# A nanobody against an acetyltransferase, mutation by mutation

Our target was an acetyltransferase, with this sequence: MLKGNLVGLRAIEKTDLTQLLQWRNNPEFRRFFREYRELNSENQLLWFEKYVINDPNTIMFAIVELATEKLIGACGLCYIDWVNRNADFSIYIGKNNLYIDASFAIEAAQLMEKYGFEELNLHRLWAEIYSIDEAKIKFFKELEFTQEGRFKDTHWTEGKWVDSVYYGKIGLN

The starting nanobody, numbered sequentially along its chain, was: DVQLQESGGGLVQAGGSLRLSCAASGSYTGPYSSGWWRQAPGKEREFVARILRKGTTVLADSVKGRFTISIDSAENTLALQMNRLKPEDTAVYYCFADLRNYYWGQGTQVTVSS

Here is the predicted structure of the unmutated complex.
Amino acid sequence: MLKGNLVGLRAIEKTDLTQLLQWRNNPEFRRFFREYRELNSENQLLWFEKYVINDPNTIMFAIVELATEKLIGACGLCYIDWVNRNADFSIYIGKNNLYIDASFAIEAAQLMEKYGFEELNLHRLWAEIYSIDEAKIKFFKELEFTQEGRFKDTHWTEGKWVDSVYYGKIGLN
Amino acid sequence: DVQLQESGGGLVQAGGSLRLSCAASGSYTGPYSSGWWRQAPGKEREFVARILRKGTTVLADSVKGRFTISIDSAENTLALQMNRLKPEDTAVYYCFADLRNYYWGQGTQVTVSS
Repeated sequence: MLKGNLVGLRAIEKTDLTQLLQWRNNPEFRRFFREYRELNSENQLLWFEKYVINDPNTIMFAIVELATEKLIGACGLCYIDWVNRNADFSIYIGKNNLYIDASFAIEAAQLMEKYGFEELNLHRLWAEIYSIDEAKIKFFKELEFTQEGRFKDTHWTEGKWVDSVYYGKIGLN
Repeated sequence: DVQLQESGGGLVQAGGSLRLSCAASGSYTGPYSSGWWRQAPGKEREFVARILRKGTTVLADSVKGRFTISIDSAENTLALQMNRLKPEDTAVYYCFADLRNYYWGQGTQVTVSS
């Protein structure tokens, strides 16, 4: 377990999948995600087997609250490019439908940054954020990521086109 | 081997101000972040404020506009300026530094009387 003060990051277990599925099917979260479908338990299990277990370019964590050991969210590194040493960073906090908060999410992200930059020797972390996702835009700015681009009309959601805003952060060495 | 020590706590009337300081001892490079947490009796520890390596600050919603976090690099100290204090701000305040591990101070009591 990667331990912070309030949260820890551990491997995702099959027993986490039901709760993670419920959060992904929450409309207030799904509107910001590329996965637009209502998912069933088989979809979730297939995702776990394909990406969590079998994709060498994906590393996912369960976010747990240390005081209770309860699952509170998920984060991970996706599309890991081992040659060019970069990865996509994804995160959400499911507890109390927070999505992104000022304590759990920030601490989980800082643990992920230390893991990505120091343990995996990555050079760069990046994220693609829907332009309507104000909470994540603020979050990445607060983590000192830099906006690197904005692509027009990349996603259709809630009856309209939205842009993708790209953020990146270069490791300290 | 970083040790953190808070100072500046005490008793203050509602509407008053206090300035907390956190001194670090030992050798270290700059942390990923440093900041303040607080804990009132019978409550969970609550995030108050943090400052990241490039100077970005994040404050809890309950203290925005009233508290300011800063670093005095010349003295290697972290400060929390607390203005317009409320009885709800009564707690033990802990400073922290996030390096490879988390380092915590011992805490300083802030009591806000009505």

All the structures and outcomes here were computed, and none was measured.

## Tyr32 to Trp and Arg100 to Lys

Let's begin around the target's Glu118. The binder's Tyr32, in CDR1, hydrogen-bonded to it while resting against target Lys114, and Arg100, in CDR3, formed a salt bridge with it. This variant put in tryptophan and lysine.

The predicted binding outlook was negative. No reliable pose emerged, and the starting design remained the parent sequence. Lysine keeps the charge but lacks arginine's broad hydrogen-bonding tip, and tryptophan enlarges the ring, so either could have disturbed the pairing with Glu118.

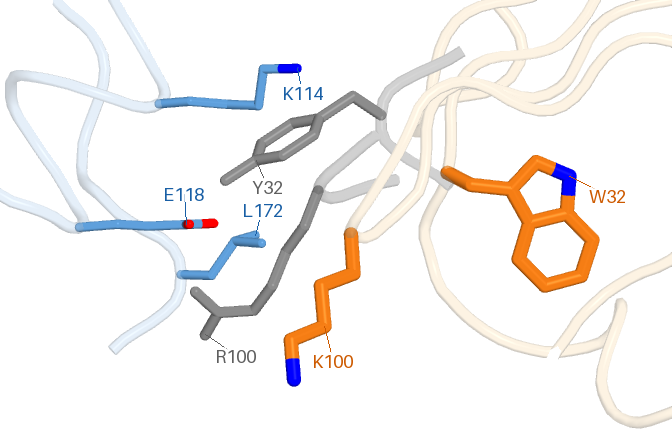
Tyr32 to Trp and Arg100 to Lys, overlaid on the parent's pose, with old side chains gray, new ones orange, and target Lys114, Glu118 and Leu172 blue. Only one of the repeated predictions is pictured each time, with dashes for its possible hydrogen bonds; the text counts only contacts that most of the models share.

## Asp98 to Asn and Leu99 to Lys

In CDR3, the binder's Asp98 made a salt bridge to the target's Lys114, a helix residue that Leu99 only grazed. They became asparagine and lysine.

Swapped into the parent sequence, the pair was predicted to impair binding, and we left it behind. The complex could not be placed with confidence. Removing a negative charge and adding a positive one beside a target lysine plausibly hurt, though we couldn't divide the blame.

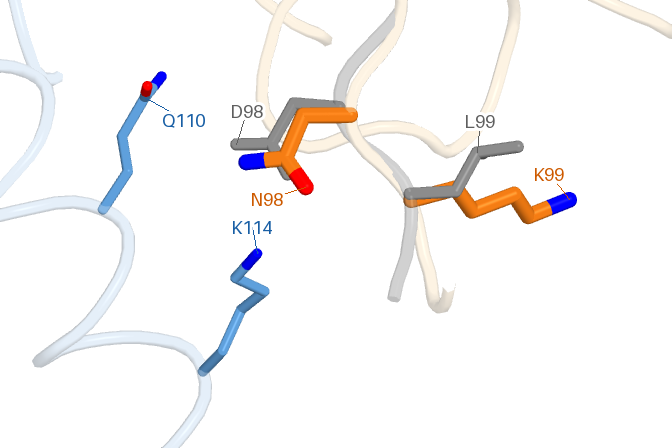
Asp98 to Asn and Leu99 to Lys, overlaid on the parent's pose near target Gln110 and Lys114.

## Tyr32 to Pro and Asp98 to Phe

Here proline and phenylalanine replaced two binder residues that met the target's Lys114, Tyr32 by packing and Asp98 by charge.

The variant's modelled grip loosened, so the parent sequence stood. Its docking was uncertain. Proline has no aromatic ring or hydroxyl and phenylalanine has no charge, so the pair probably gave up polar links to both Lys114 and Glu118 on the target.

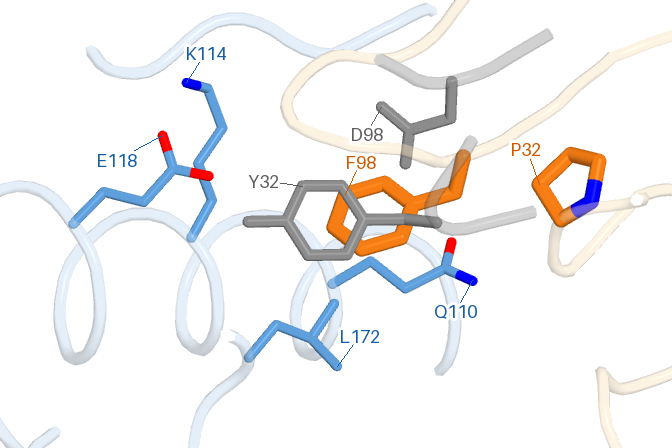
Tyr32 to Pro and Asp98 to Phe, with target Gln110, Lys114, Glu118 and Leu172.

## Lys54 to Arg

Now to CDR2, where the binder's Lys54 lay against Glu144, in a target loop, and made a backbone hydrogen bond with it. Arginine kept the positive charge.

The model said this weakened the interface, and the mutation was dropped. We had no dependable pose to inspect. Perhaps the wider tip fitted poorly, but the original contacts didn't explain why so conservative a change mattered.

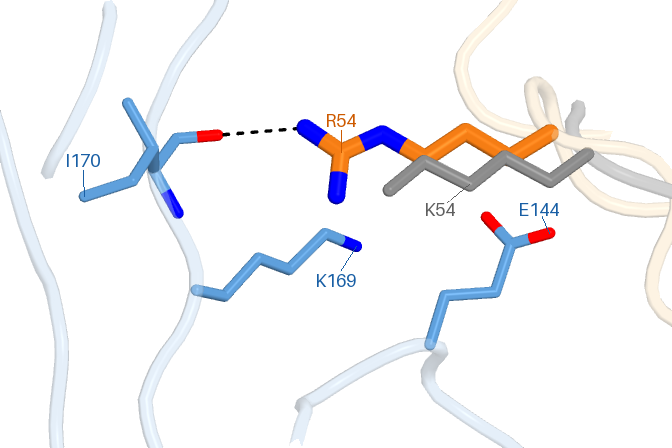
Lys54 to Arg, with target Glu144, Lys169 and Ile170.

## Lys54 to Arg and Gly55 to His

The same arginine now came with a histidine next door. Like Lys54, the binder's Gly55 had a backbone hydrogen bond to target Glu144.

With both applied, binding was expected to go down, and neither was kept. Again the placement was unresolved. Glycine allows backbone angles that histidine resists, which might matter in this turn, but the arginine had already done poorly alone.

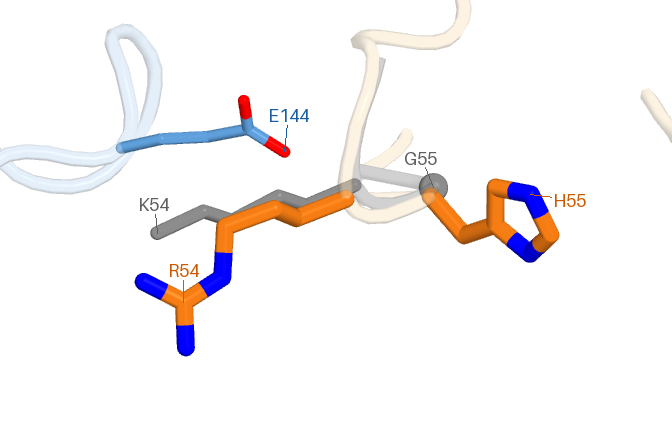
Lys54 to Arg and Gly55 to His, beside target Glu144.

## Val58 to Ile

Further along CDR2, the binder's Val58 leaned on Glu142, in a target helix. Isoleucine made it one carbon larger.

The computed outlook was neutral, so the parent sequence kept its valine. Ile58 held on to Glu142 and also reached target Ile106, while the binder's Tyr32 picked up packing against Glu118. There seemed to be room for the extra carbon, without a clear reward.

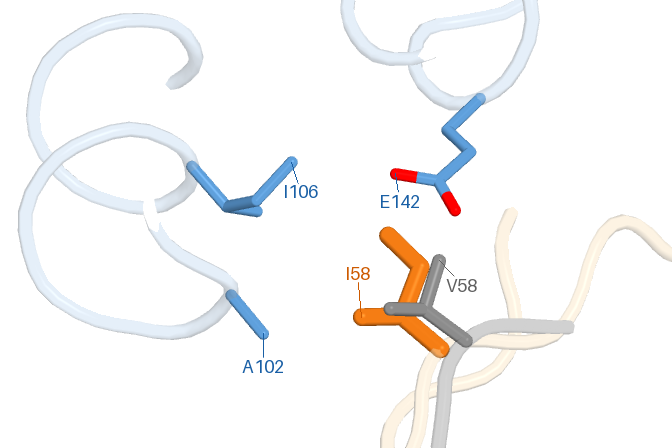
Val58 to Ile, with target Ala102, Ile106 and Glu142.

## Ser33 to Leu

Back in CDR1, the binder's small Ser33 hydrogen-bonded to Gln110 on a target helix. It became leucine.

In the parent sequence, this swap impaired predicted binding and was discarded. No convincing complex came out. Leucine is bulkier and its side chain cannot hydrogen-bond, so it likely suited the polar glutamine poorly.

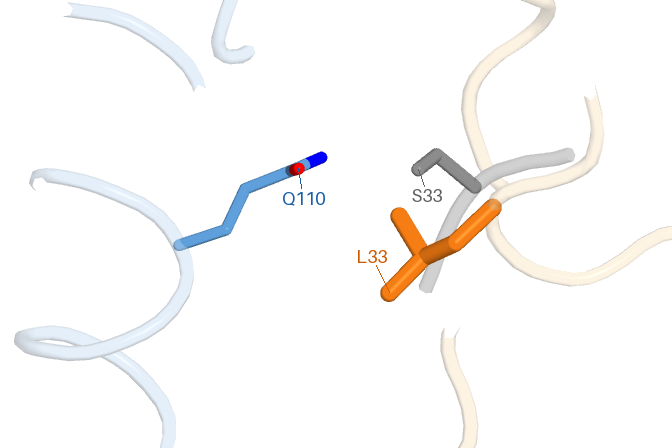
Ser33 to Leu, overlaid on the parent's pose beside target Gln110.

## Thr56 to Tyr

The binder's Thr56, in CDR2, nestled against target Glu142 and Glu144, hydrogen-bonding to the latter through both backbone and side chain. Tyrosine took its place.

The predicted grip loosened, and threonine stayed. The model settled on no trustworthy arrangement. Tyrosine also has a hydroxyl, but carries it beyond a large ring, probably too far out to do the same job.

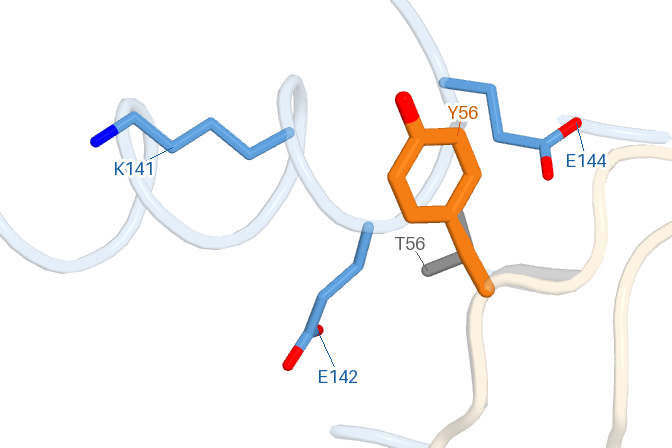
Thr56 to Tyr, overlaid on the parent's pose near target Lys141, Glu142 and Glu144.

## Ser33 to Lys

We return to the binder's Ser33 and its hydrogen bond with target Gln110, this time with lysine.

According to the model, the interface weakened, leaving the parent sequence unchanged. This pose too was doubtful. Lysine can donate hydrogen bonds, yet it shared leucine's fate, which suggested that the position needed something small.

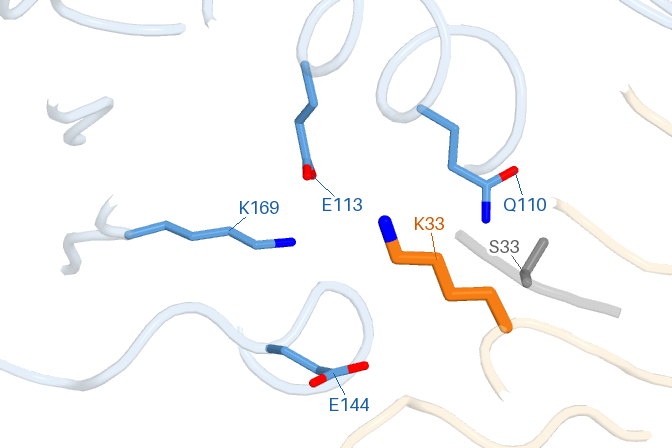
Ser33 to Lys, with target Gln110, Glu113, Glu144 and Lys169.

## Leu52 to Met

The binder's Leu52, in CDR2, sat against target Leu143 and Glu144, where a helix gives way to a loop. It became methionine, also hydrophobic but unbranched.

With that applied, binding was expected to go up by a large margin, and this variant became the parent sequence. Met52 kept Glu144 and, in place of Leu143, touched target Ile106 and Gln110. The longer, more flexible chain probably reached across to that helix where leucine could not.

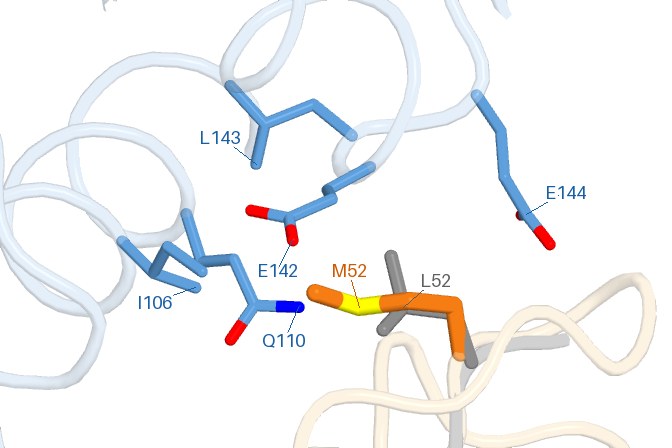
Leu52 to Met, among target Ile106, Gln110, Glu142, Leu143 and Glu144.

## Thr29 to Ser

With Met52 in place, the binder's Thr29 lost a methyl group to become serine. This CDR1 residue had no persistent contact with the target.

The predicted outlook was neutral, and we stayed with threonine. Serine made no lasting contact either, so presumably the interface hardly noticed.

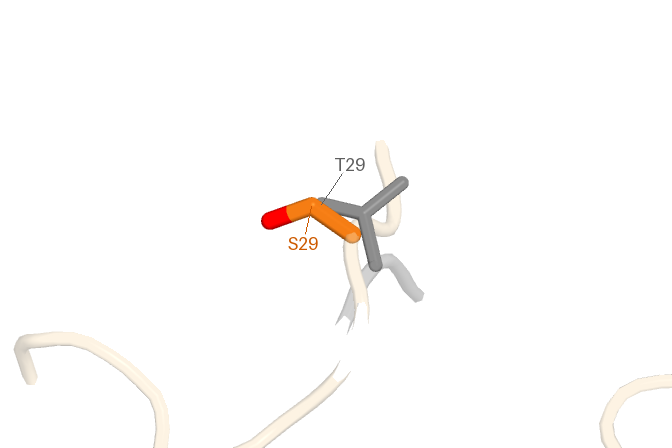
Thr29 to Ser, with no target residue near enough to draw.

## Thr56 to Glu

Next, glutamate replaced the binder's Thr56, which still packed against target Glu142 and Glu144 and hydrogen-bonded to the latter.

Swapped into the parent sequence, it severely impaired predicted binding and was rejected. No credible pose remained. A negative charge beside two glutamates likely brought repulsion and, as with tyrosine, the short hydroxyl-bearing side chain was gone.

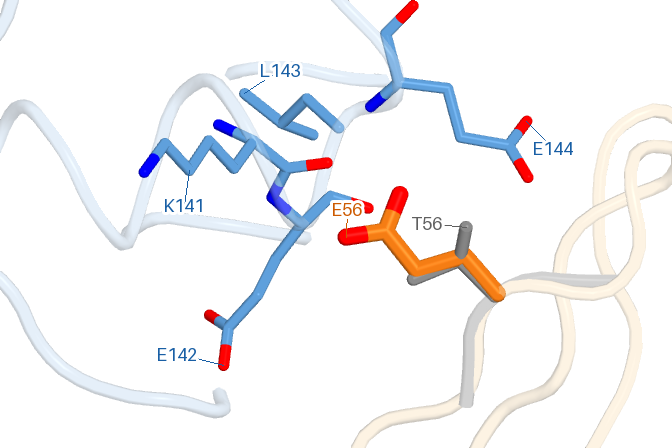
Thr56 to Glu, overlaid on the parent's pose near target Lys141, Glu142, Leu143 and Glu144.

## Tyr32 to Phe and Asp98 to Glu

The binder's Tyr32 packed against target Lys114 and Glu118 and hydrogen-bonded to the glutamate, while Asp98 paired with the lysine. This variant removed the tyrosine's hydroxyl and lengthened the acid by one carbon.

Its computed grip loosened sharply, so the parent sequence held. The binder could no longer be positioned reliably. The missing hydrogen bond, a misaligned salt bridge, or both could have been responsible.

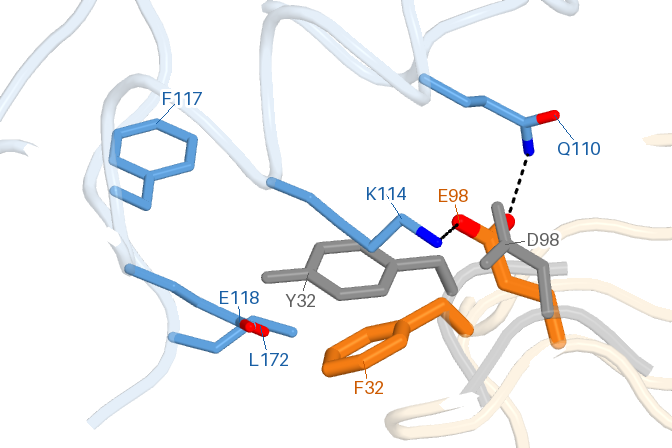
Tyr32 to Phe and Asp98 to Glu, with target Gln110, Lys114, Phe117, Glu118 and Leu172.

## Tyr28 to Leu and Val58 to Ile

The binder's Tyr28, in CDR1, had no regular partner on the target, while Val58 by now touched both target Ile106 and Glu142. They became leucine and isoleucine.

The model said the pair strengthened the interface, and both joined Met52 in the new parent sequence. Leu28 still made no stable contact, and Ile58 kept valine's partners. Elsewhere, the binder's Arg100 gained packing against target Glu118, and its Arg45 lost a hydrogen bond to target Asn5.

These contacts didn't really explain the gain. Isoleucine alone had been neutral, but that was before Met52, so we couldn't credit either mutation individually.

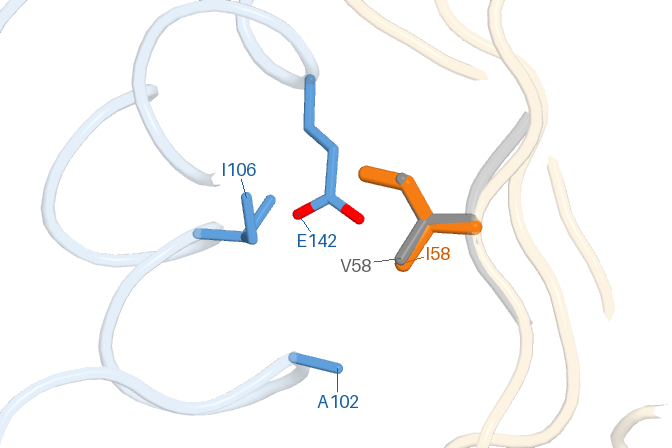
Val58 to Ile, with target Ala102, Ile106 and Glu142.

## Tyr32 to Trp

Tryptophan now came in alone, replacing the binder's Tyr32, which lay against target Lys114 and Glu118 and hydrogen-bonded to the latter.

With this mutation, binding was expected to go down, and tyrosine was retained. Yet Trp32 preserved those interactions, added a backbone hydrogen bond to target Gln110, and spread onto Glu113, Phe117 and Leu172. Meanwhile, the binder's Arg100 lost its packing against Glu118. The larger ring may have nudged that arginine aside, so notice that touching more of the target did not make a better design.

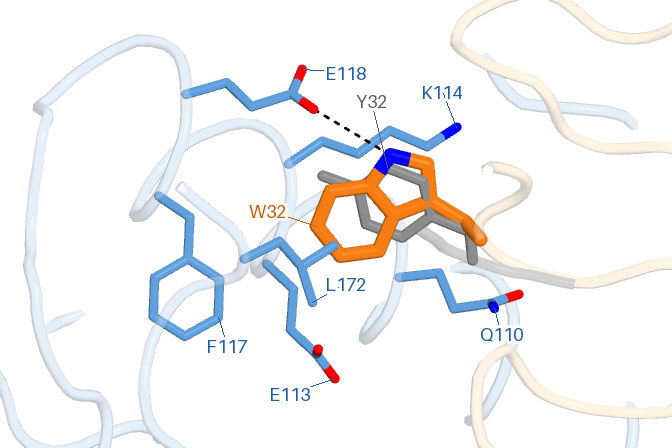
Tyr32 to Trp, with target Gln110, Glu113, Lys114, Phe117, Glu118 and Leu172.

## Leu99 to Phe

The binder's Leu99, in CDR3, had no consistent target contact in this parent sequence. It became the larger, aromatic phenylalanine.

The modelled outlook was negative, and leucine stayed. Phe99 found no steady partner either, but the binder's Arg50 lost a hydrogen bond to the backbone of target Ala102. Any effect was probably indirect, perhaps through a shift in the binder's loops.

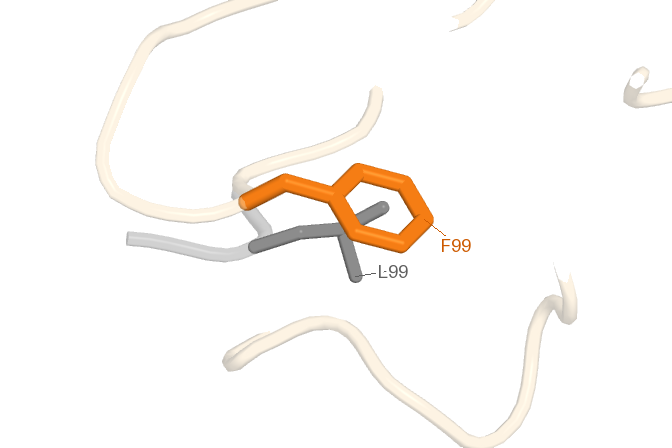
Leu99 to Phe, with no target residue within drawing distance.

## What this target wants from a binder

The best design carried Tyr28 to Leu, Leu52 to Met and Val58 to Ile: DVQLQESGGGLVQAGGSLRLSCAASGSLTGPYSSGWWRQAPGKEREFVARIMRKGTTILADSVKGRFTISIDSAENTLALQMNRLKPEDTAVYYCFADLRNYYWGQGTQVTVSS

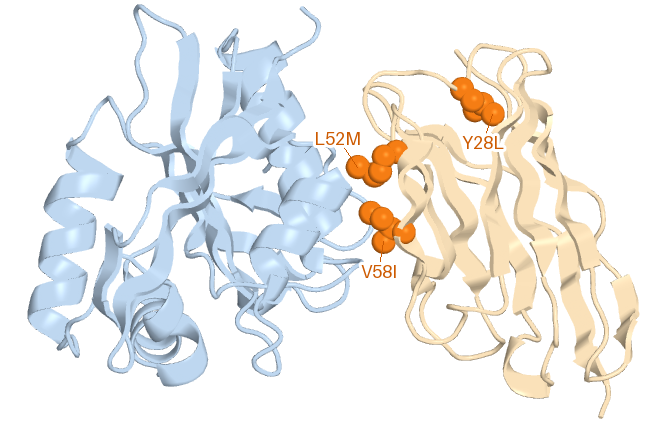
The whole final complex, with the target pale blue, the binder pale orange, and side chains that differ from the start as orange spheres.

Its predicted binding was far better than the starting design's, though the interface was only moderately confident. Met52, the one isolated mutation that helped, ended up against target Gln110, Leu143 and Glu144.

So what did the predictions favor? In the binder's CDR2, they favored flexible, hydrophobic methionine at 52, a branched hydrophobic residue at 58 against target Ile106 and Glu142, and the original Lys54, Gly55 and compact Thr56 hydrogen-bonding to target Glu144. Along the neighboring target helix, they favored small, polar Ser33 facing Gln110, acidic Asp98 facing Lys114, and Tyr32 and basic Arg100 facing Glu118, although Gly55, Asp98 and Arg100 were only ever changed alongside other residues. The binder's Trp37, Phe47 and Trp104 added untested framework packing against target loops.

The predictions argued against larger side chains at binder positions 32, 33, 56 and 99, and especially against an acid at 56. Even swaps that looked conservative, such as arginine at 54, were best treated with caution.